A nanobody on a MORN repeat variant: problems in interface design

The target is a MORN repeat variant from Streptomycetaceae, and the sequence used may be only one of its domains. The binder is a nanobody, numbered sequentially along its chain.

Target sequence: MQRINFDDPDVGKDEDLRVVYRDELFTGEVEEFAGDARVALSTYRDGVPDGPTIEWYPDGTLRSKGSLRMGQVVGEFKDWHPNGVLAVSRIFDERTTLVEHYEWDRNGLPTLTWRFADEEAAHSAW

Starting design: QVQLVESGGGLVQAGGSLRLSCAASGSTSGIRMMGWYRQAPGKQRELVAAINSGGNIQYADSVKGRFTLSRDNAKNTVYLQMNSLKPEDTAVYYCNVLTRTSYWGQGTQVTVSS

Predicted complex (target, then binder):
Amino acid sequence: MQRINFDDPDVGKDEDLRVVYRDELFTGEVEEFAGDARVALSTYRDGVPDGPTIEWYPDGTLRSKGSLRMGQVVGEFKDWHPNGVLAVSRIFDERTTLVEHYEWDRNGLPTLTWRFADEEAAHSAW
Amino acid sequence: QVQLVESGGGLVQAGGSLRLSCAASGSTSGIRMMGWYRQAPGKQRELVAAINSGGNIQYADSVKGRFTLSRDNAKNTVYLQMNSLKPEDTAVYYCNVLTRTSYWGQGTQVTVSS
Repeated sequence: MQRINFDDPDVGKDEDLRVVYRDELFTGEVEEFAGDARVALSTYRDGVPDGPTIEWYPDGTLRSKGSLRMGQVVGEFKDWHPNGVLAVSRIFDERTTLVEHYEWDRNGLPTLTWRFADEEAAHSAW
Repeated sequence: QVQLVESGGGLVQAGGSLRLSCAASGSTSGIRMMGWYRQAPGKQRELVAAINSGGNIQYADSVKGRFTLSRDNAKNTVYLQMNSLKPEDTAVYYCNVLTRTSYWGQGTQVTVSS
């Protein structure tokens, strides 16, 4: 899988904001740096976000991790506090609909718990 | 980085309407989802409405038919039109934007009096 730097002068975007590398729609990984620190790694297919995406804080601590399919978030998308404690977890179904959303403070105490299934069960007449 | 500016909250009588806006600026080319959550006193924050980059809109069942989410792509702004407001809609409303990471607005108070 080809990996290119976001700041590479041969990287651009077409009219539909798809990633182009050397005049072709790009398939592979794009990494981004803040100084010497890698802060993002994203996966593209034919210039569209598709596959894993990862971000780090500049000190190398994991900041976010998730996946996309055809530009849309799918599955579990996670964010962490700078101290490494999980901060946010979101779960998307195959139709890219948000079905679960959790948050925790820096000490790991739950501050948000939301599930579509709980609201559907409470609301549904069958 | 993404900066969010929320506006449009306030006090309204039951049956009234409000329109919230949330404008995203900065590194906005990678927005994957924009929307609104709300948190009433003593309750957990809950999804109200969201739009993904493909244009699909999701609403909480409690607001369907009363609230309408729309997006102005040129301004990277989402609007929440809230009609037929009820006292149970009283909450702080938070804009949320997902890029490669999540951003939250500061919150705007909506108060619906009986």

The starting design, the first reference, lies against the target's strands and loops. In CDR1, R32 rests against the target's L68 and V73, and M33 against its F92. In CDR2, N52 and S53 hydrogen-bond to the target's Q72, while Q58 reaches the backbone of its L98. In CDR3, L98 meets the target's V73 and F77, R100 forms salt bridges with its E32 and E55, and N96 and S102 hydrogen-bond to its R90. Framework residues Y37, L47 and W104 add contacts at the edge. Every verdict on binding here rests on a computed estimate of the interface, and the structures are modelled too; nothing has been measured.

Problem: A candidate carries S53Y + Q58H in CDR2 and S102Q in CDR3. Does it improve on the reference?

Solution: No, S53Y + Q58H + S102Q is predicted to weaken binding greatly, so the reference stays. S53 and Q58 had hydrogen bonds to the backbones of the target's G71 and L98, and S102 had one to its R90. The model finds no reliable placement for the candidate, so the new contacts cannot be read or blame assigned.

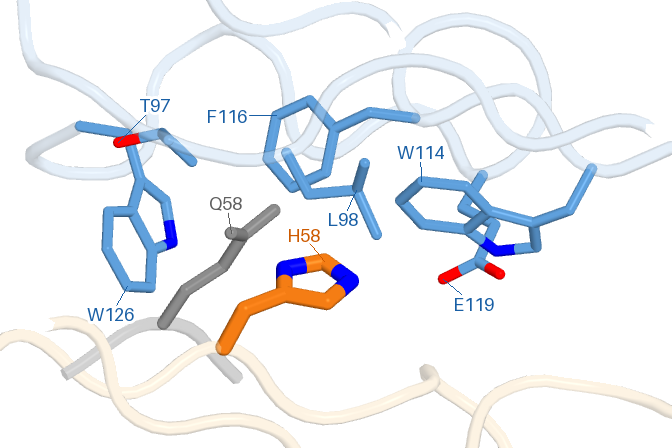
Close-up of Q58H near the target's T97, L98 and W114, with the old side chain gray, the new one orange and the target blue. Here and below, any dashes link polar atoms that lie close in one sampled model; only those that persist from model to model count as bonds in the text.

Problem: The next candidate combines M33F in CDR1 with N96H + T99R in CDR3. What happens to binding?

Solution: M33F + N96H + T99R is predicted to weaken binding greatly, and the reference is kept. M33 lay against the target's F92, N96 hydrogen-bonded to its R90, and T99 made only slight contact with F77. Again the modelled pose is too uncertain to show what replaces them.

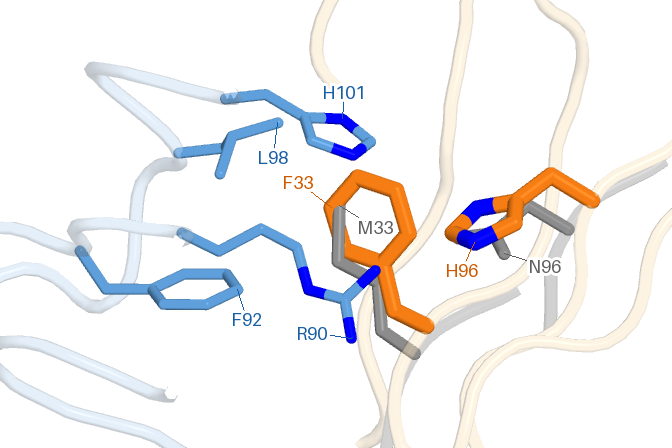
Close-up of M33F and N96H near the target's R90, F92 and H101.

Problem: S27N in CDR1, N52Y in CDR2 and L98D in CDR3 are tried together. Is the trio a gain or a loss?

Solution: S27N + N52Y + L98D is predicted to strengthen binding greatly, and all three substitutions pass into the new reference. The binder shifts on the target. Y52 gives up N52's hydrogen bonds to the target's Q72 and T96 and lies against its F92. D98 leaves V73 and F77 for a salt bridge with R90, despite sitting near the like-charged D79. Opposite charges probably help at 98, but the trio is not separated.

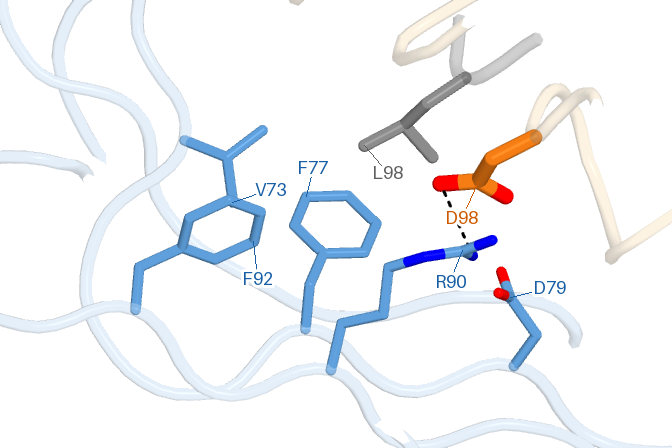
Close-up of L98D near the target's V73, F77, D79 and R90.

Problem: D98L alone returns CDR3 position 98 to leucine. Does the reference need its aspartate?

Solution: In this setting it seems to, since D98L is predicted to weaken binding greatly; D98 stays. The aspartate's salt bridge with the target's R90 is something leucine cannot form, which probably contributes to the loss. The candidate's own pose is not trustworthy enough to show more.

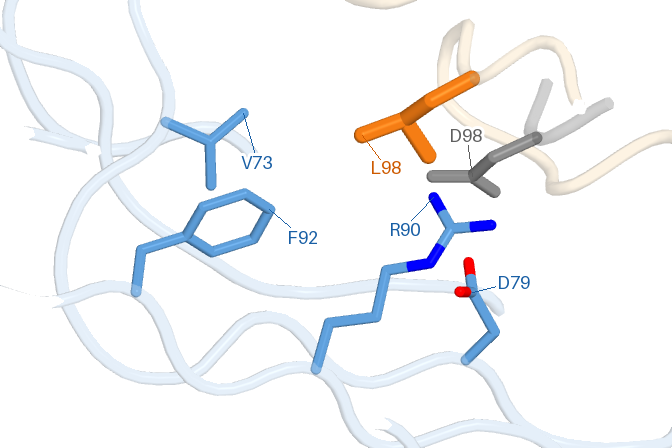
Close-up of D98L near the target's V73, D79, R90 and F92.

Problem: M33Q in CDR1 joins N56P + Q58W in CDR2. Better or worse?

Solution: M33Q + N56P + Q58W is predicted to weaken binding greatly, leaving the reference unchanged. M33 now has little contact to lose, but N56 and Q58 hydrogen-bond to the backbones of the target's T96 and L98. Proline and tryptophan lack the amide side chains that do this, a plausible reason for the loss, though the pose is unclear.

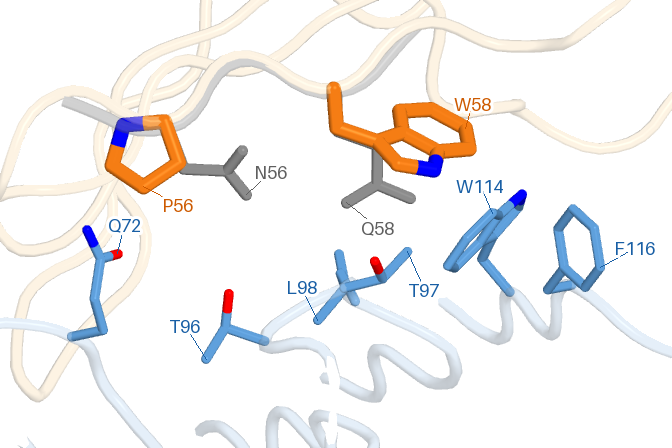
Close-up of Q58W and N56P near the target's T96, T97 and L98, with the variant laid onto the earlier design's pose.

Problem: S53N + G54S in CDR2 come with D98E in CDR3, which keeps the negative charge. Is that enough?

Solution: It is not: S53N + G54S + D98E is predicted to weaken binding greatly, and the reference holds. S53 had a hydrogen bond to the backbone of the target's G71, G54 touched that loop lightly, and D98 paired with R90. Without a dependable pose, the contacts do not explain which change hurts.

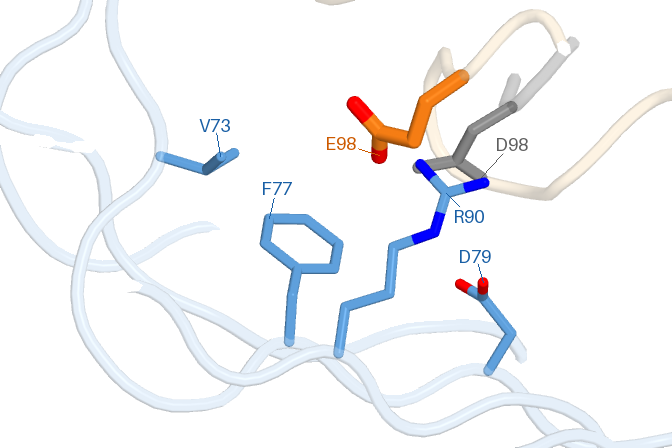
Close-up of D98E near the target's V73, F77, D79 and R90.

Problem: N56D, a single CDR2 substitution, barely alters size but adds a negative charge. How does it fare?

Solution: N56D is predicted to weaken binding greatly, so N56 remains. The asparagine hydrogen-bonds to the backbone of the target's T96. As the two side chains are so alike in size, the added charge is the likelier culprit, though no confident structure of the candidate confirms it.

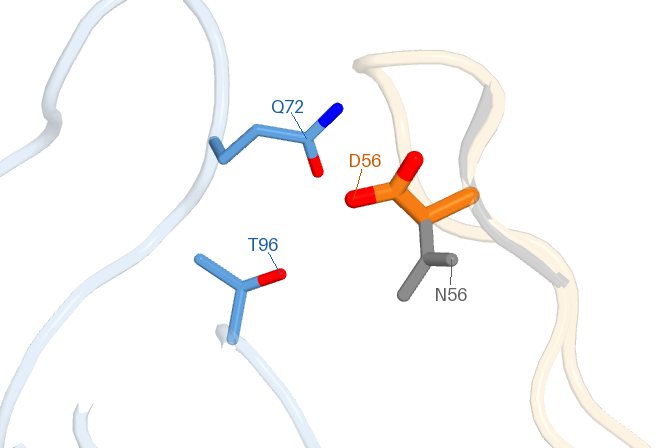
Close-up of N56D near the target's Q72 and T96, with the variant laid onto the earlier design's pose.

Problem: D98L returns, now paired with R100S, also in CDR3. Does the partner change the answer?

Solution: It does. D98L + R100S is predicted to strengthen binding, and both enter the reference. The binder shifts again: L98 trades the salt bridge with the target's R90 for contact with F77 and F92. S100 gives up R100's salt bridge with E55 but hydrogen-bonds to E55 and S64, and no longer places a positive charge beside R63. Relief of that repulsion may help, but R100S is never tried alone.

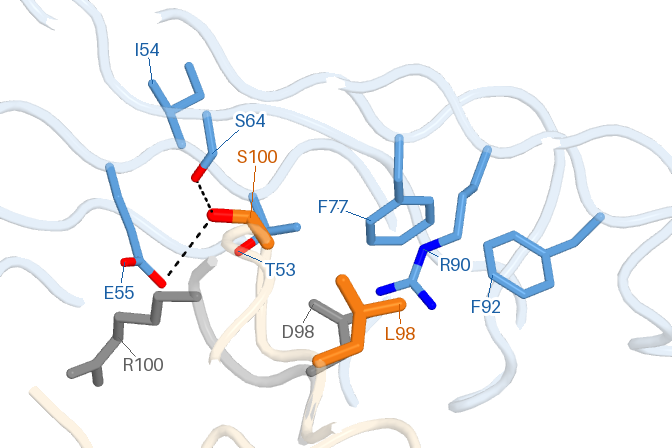
Close-up of R100S and D98L near the target's E55, S64, F77 and F92, with the old binder laid onto the new pose.

Problem: N27D in CDR1 is combined with T99I + Y103L in CDR3. What is the effect?

Solution: N27D + T99I + Y103L is predicted to weaken binding greatly, and none is adopted. N27 and T99 lose hydrogen bonds to the target's E32 and E55, Y103 loses a light touch on E55 and R63, and none of the replacements makes steady contact. Two hydrophobic side chains near charged residues, and an aspartate near E32, are probably poor matches.

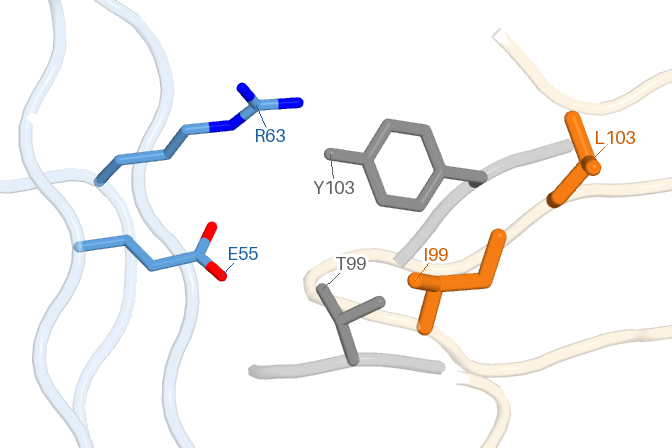
Close-up of T99I and Y103L near the target's E55 and R63.

Problem: T101R puts a long, positive side chain in CDR3. Does the extra reach pay?

Solution: No, T101R is predicted to weaken binding greatly, and T101 is retained. The threonine hydrogen-bonds to the target's E55 and S64 and rests against R63. Arginine keeps the R63 contact and gains a hydrogen bond to Y57, but loses those to E55 and S64. Its charge beside R63 is probably unwelcome too.

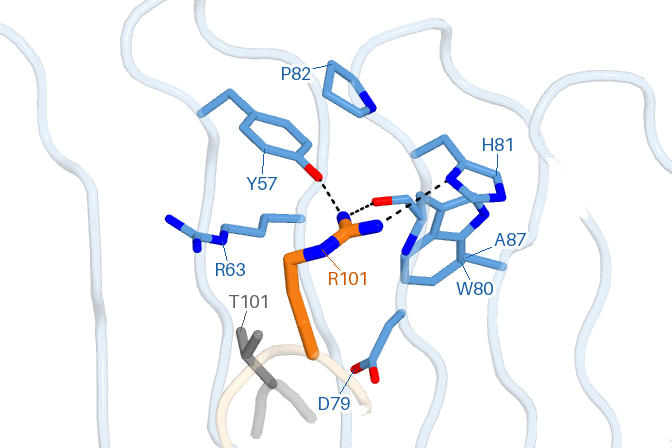
Close-up of T101R near the target's Y57, R63 and D79.

Problem: M33F in CDR1 is joined by S53T in CDR2. Do these modest changes help?

Solution: M33F + S53T is predicted to weaken binding greatly, so the reference stands. F33 does settle against the target's F92, but T53 loses the hydrogen bond to the backbone of G71. Elsewhere, Y37's hydrogen bond to R90 and R45's salt bridge with E103 vanish. The lost polar contacts probably outweigh the aromatic one.

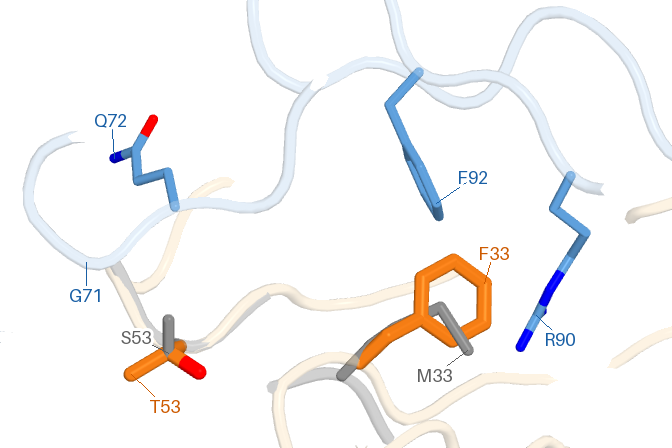
Close-up of M33F and S53T near the target's G71, R90 and F92.

Problem: N56K in CDR2 accompanies S100Y + T101R in CDR3. Can this bulkier set compete?

Solution: N56K + S100Y + T101R is predicted to weaken binding greatly, and the reference is untouched. All three original residues hydrogen-bond to the target: N56 to the backbone of T96, S100 and T101 to E55 and S64. T101R is already damaging alone, so the other two cannot be judged, and the pose is unreliable.

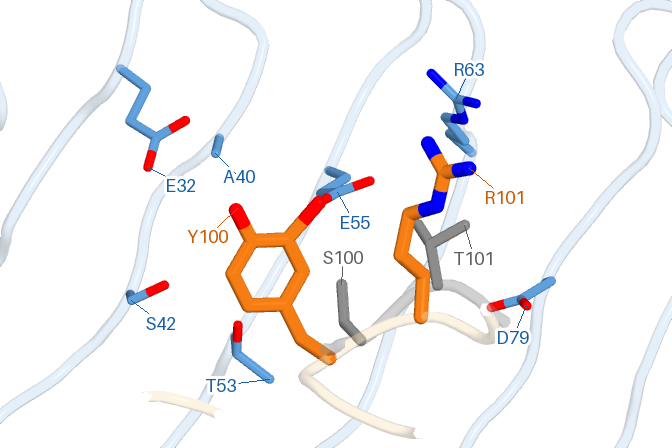
Close-up of S100Y and T101R near the target's E55, R63 and D79.

Problem: L98V trims a CDR3 side chain while T101R is present again. Does the pairing rescue the arginine?

Solution: L98V + T101R is predicted to weaken binding greatly, so L98 and T101 stay. L98 touches the target's F77 and F92, which a smaller valine might cover less well. Since T101R fails by itself, this says little about valine, and no firm pose emerges.

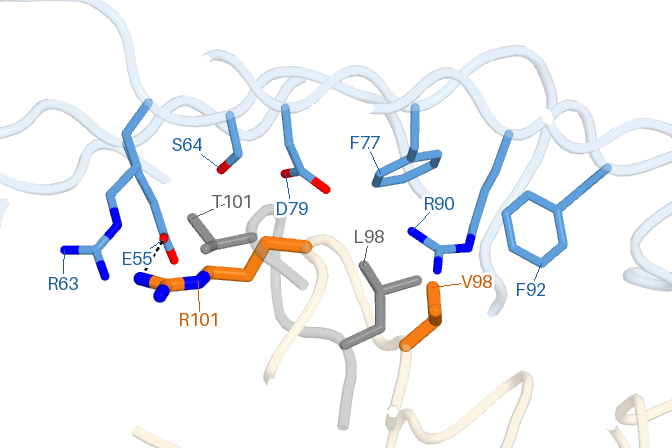
Close-up of T101R and L98V near the target's E55, R63, F77 and F92.

Problem: Y52R in CDR2 is tried with T99Y + S102V in CDR3. Gain or loss?

Solution: Y52R + T99Y + S102V is predicted to weaken binding greatly, and the reference carries on. Y52 lies against the target's V73, F92 and T96, T99 hydrogen-bonds to E55, and S102 to D79 and R90. Valine's side chain cannot hydrogen-bond, one likely cost among several that the uncertain pose leaves unsorted.

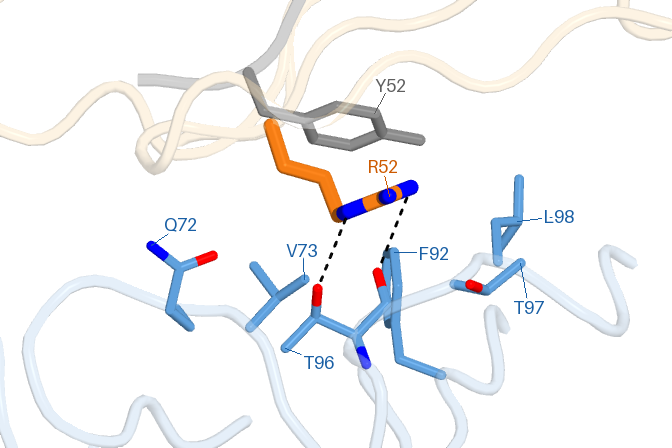
Close-up of Y52R near the target's V73, F92, T96 and L98.

Problem: S29E in CDR1 meets N56T + Q58W in CDR2. What is the result?

Solution: S29E + N56T + Q58W is predicted to weaken binding greatly; no substitution is kept. S29 had only slight contact with the target's F6 and K13, whereas N56 and Q58 hydrogen-bond to the backbones of T96 and L98. Losing those amides is a reasonable suspect, but the candidate's contacts cannot be read.

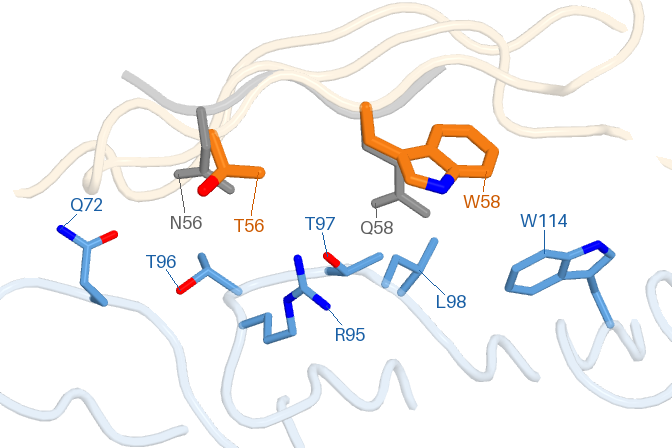
Close-up of Q58W and N56T near the target's T96, T97 and L98, with the variant laid onto the earlier design's pose.

Problem: Y52K tests CDR2 position 52 alone. Can lysine stand in for tyrosine?

Solution: Apparently not, as Y52K is predicted to weaken binding greatly, and Y52 stays. Lysine still lies along the target's F92 and T96 and hydrogen-bonds to the backbone of T96 instead of L98, but contact with V73 goes. Losing the aromatic ring probably matters most.

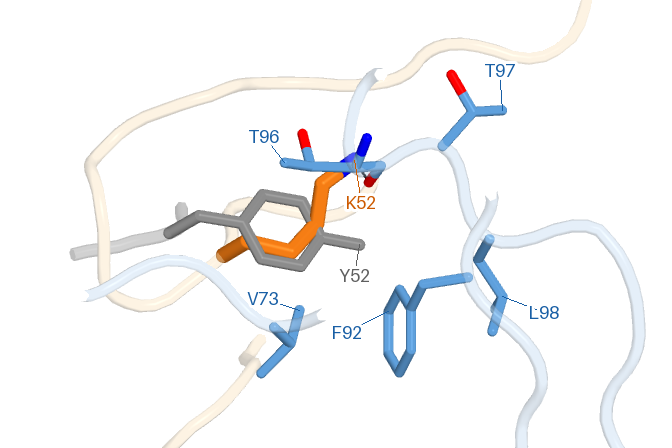
Close-up of Y52K near the target's V73, F92, T96 and L98.

Problem: S53W replaces a small CDR2 side chain with a very large one. Does it fit?

Solution: S53W is predicted to strengthen binding, and W53 joins the reference. Serine's hydrogen bond to the backbone of the target's G71 gives way to one with the backbone of L17, plus broad contact with L17, R18, V48, P49 and G71. S100's hydrogen bonds to E55 are lost, but the large aromatic surface probably more than compensates.

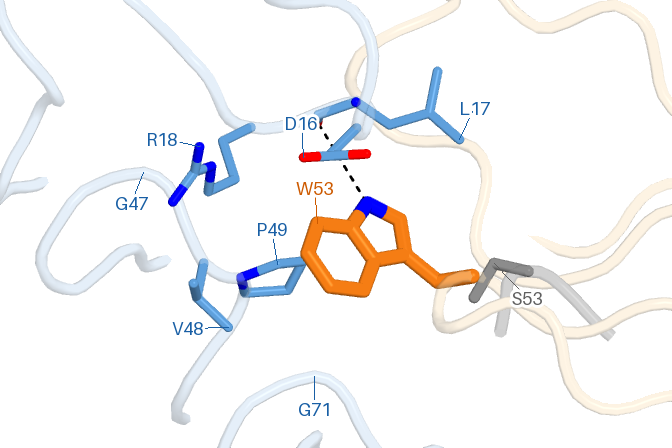
Close-up of S53W near the target's L17, R18, V48, P49 and G71.

Problem: Y103V, at the end of CDR3, removes a ring and a hydroxyl. Is either needed?

Solution: It seems so: Y103V is predicted to weaken binding greatly, and Y103 remains. Tyrosine hydrogen-bonds to the target's E55, while valine, unable to do so, makes no steady contact. The binder also shifts, and N27's hydrogen bond to E32 disappears.

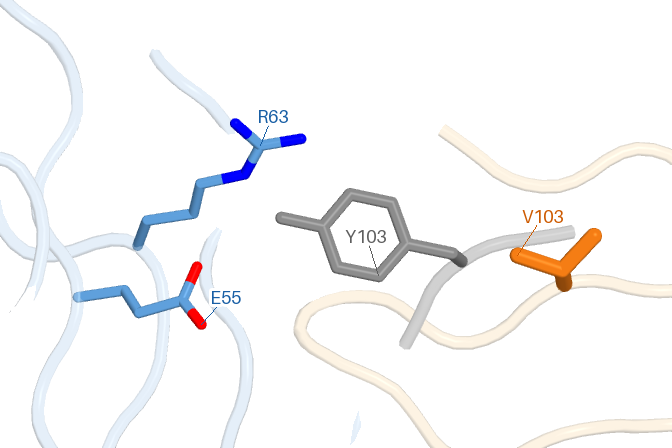
Close-up of Y103V near the target's E55 and R63.

The overall best is therefore the reference with W53, which differs from the starting design by S27N, N52Y, S53W and R100S. It is predicted to bind far more strongly than the start.

Final design: QVQLVESGGGLVQAGGSLRLSCAASGNTSGIRMMGWYRQAPGKQRELVAAIYWGGNIQYADSVKGRFTLSRDNAKNTVYLQMNSLKPEDTAVYYCNVLTSTSYWGQGTQVTVSS

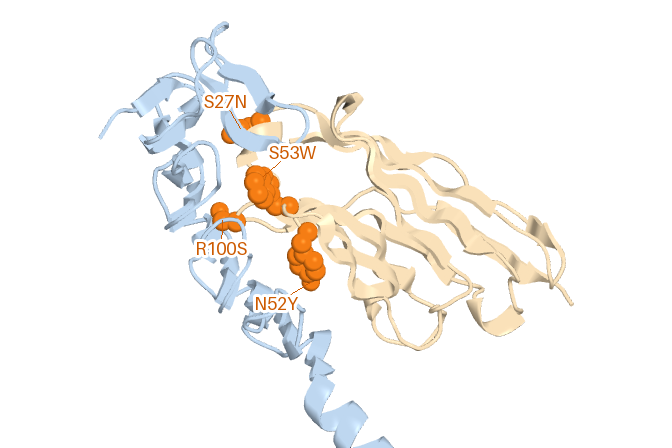
The whole final complex, with the target pale blue, the binder pale orange and the side chains that differ from the start shown as orange spheres.

What does this target want from a binder? The predictions favor aromatic side chains at 52 and 53: tyrosine against the target's V73 and F92, and tryptophan over L17, V48 and P49. Lysine at 52 is disfavored even alone. Position 56 favors a neutral asparagine reaching the backbone of T96; aspartate fails alone, and proline, lysine and threonine fail only in combinations. Q58 is best left in place, though its replacements were never isolated.

In CDR3, T101 and Y103 suit the polar patch around E55, S64 and R63, where arginine at 101 and valine at 103 each fail alone. Position 98 depends on its neighbor: aspartate can pair with R90 when 100 is arginine, while leucine against F77 and F92 does well once 100 is serine. Asparagine at 27, threonine at 99 and serine at 102 make useful polar contacts, but the evidence against their replacements comes only from combinations. Above all, the predictions advise against adding positive charge near R63 or giving up hydrogen bonds to E55 without strong contacts in return.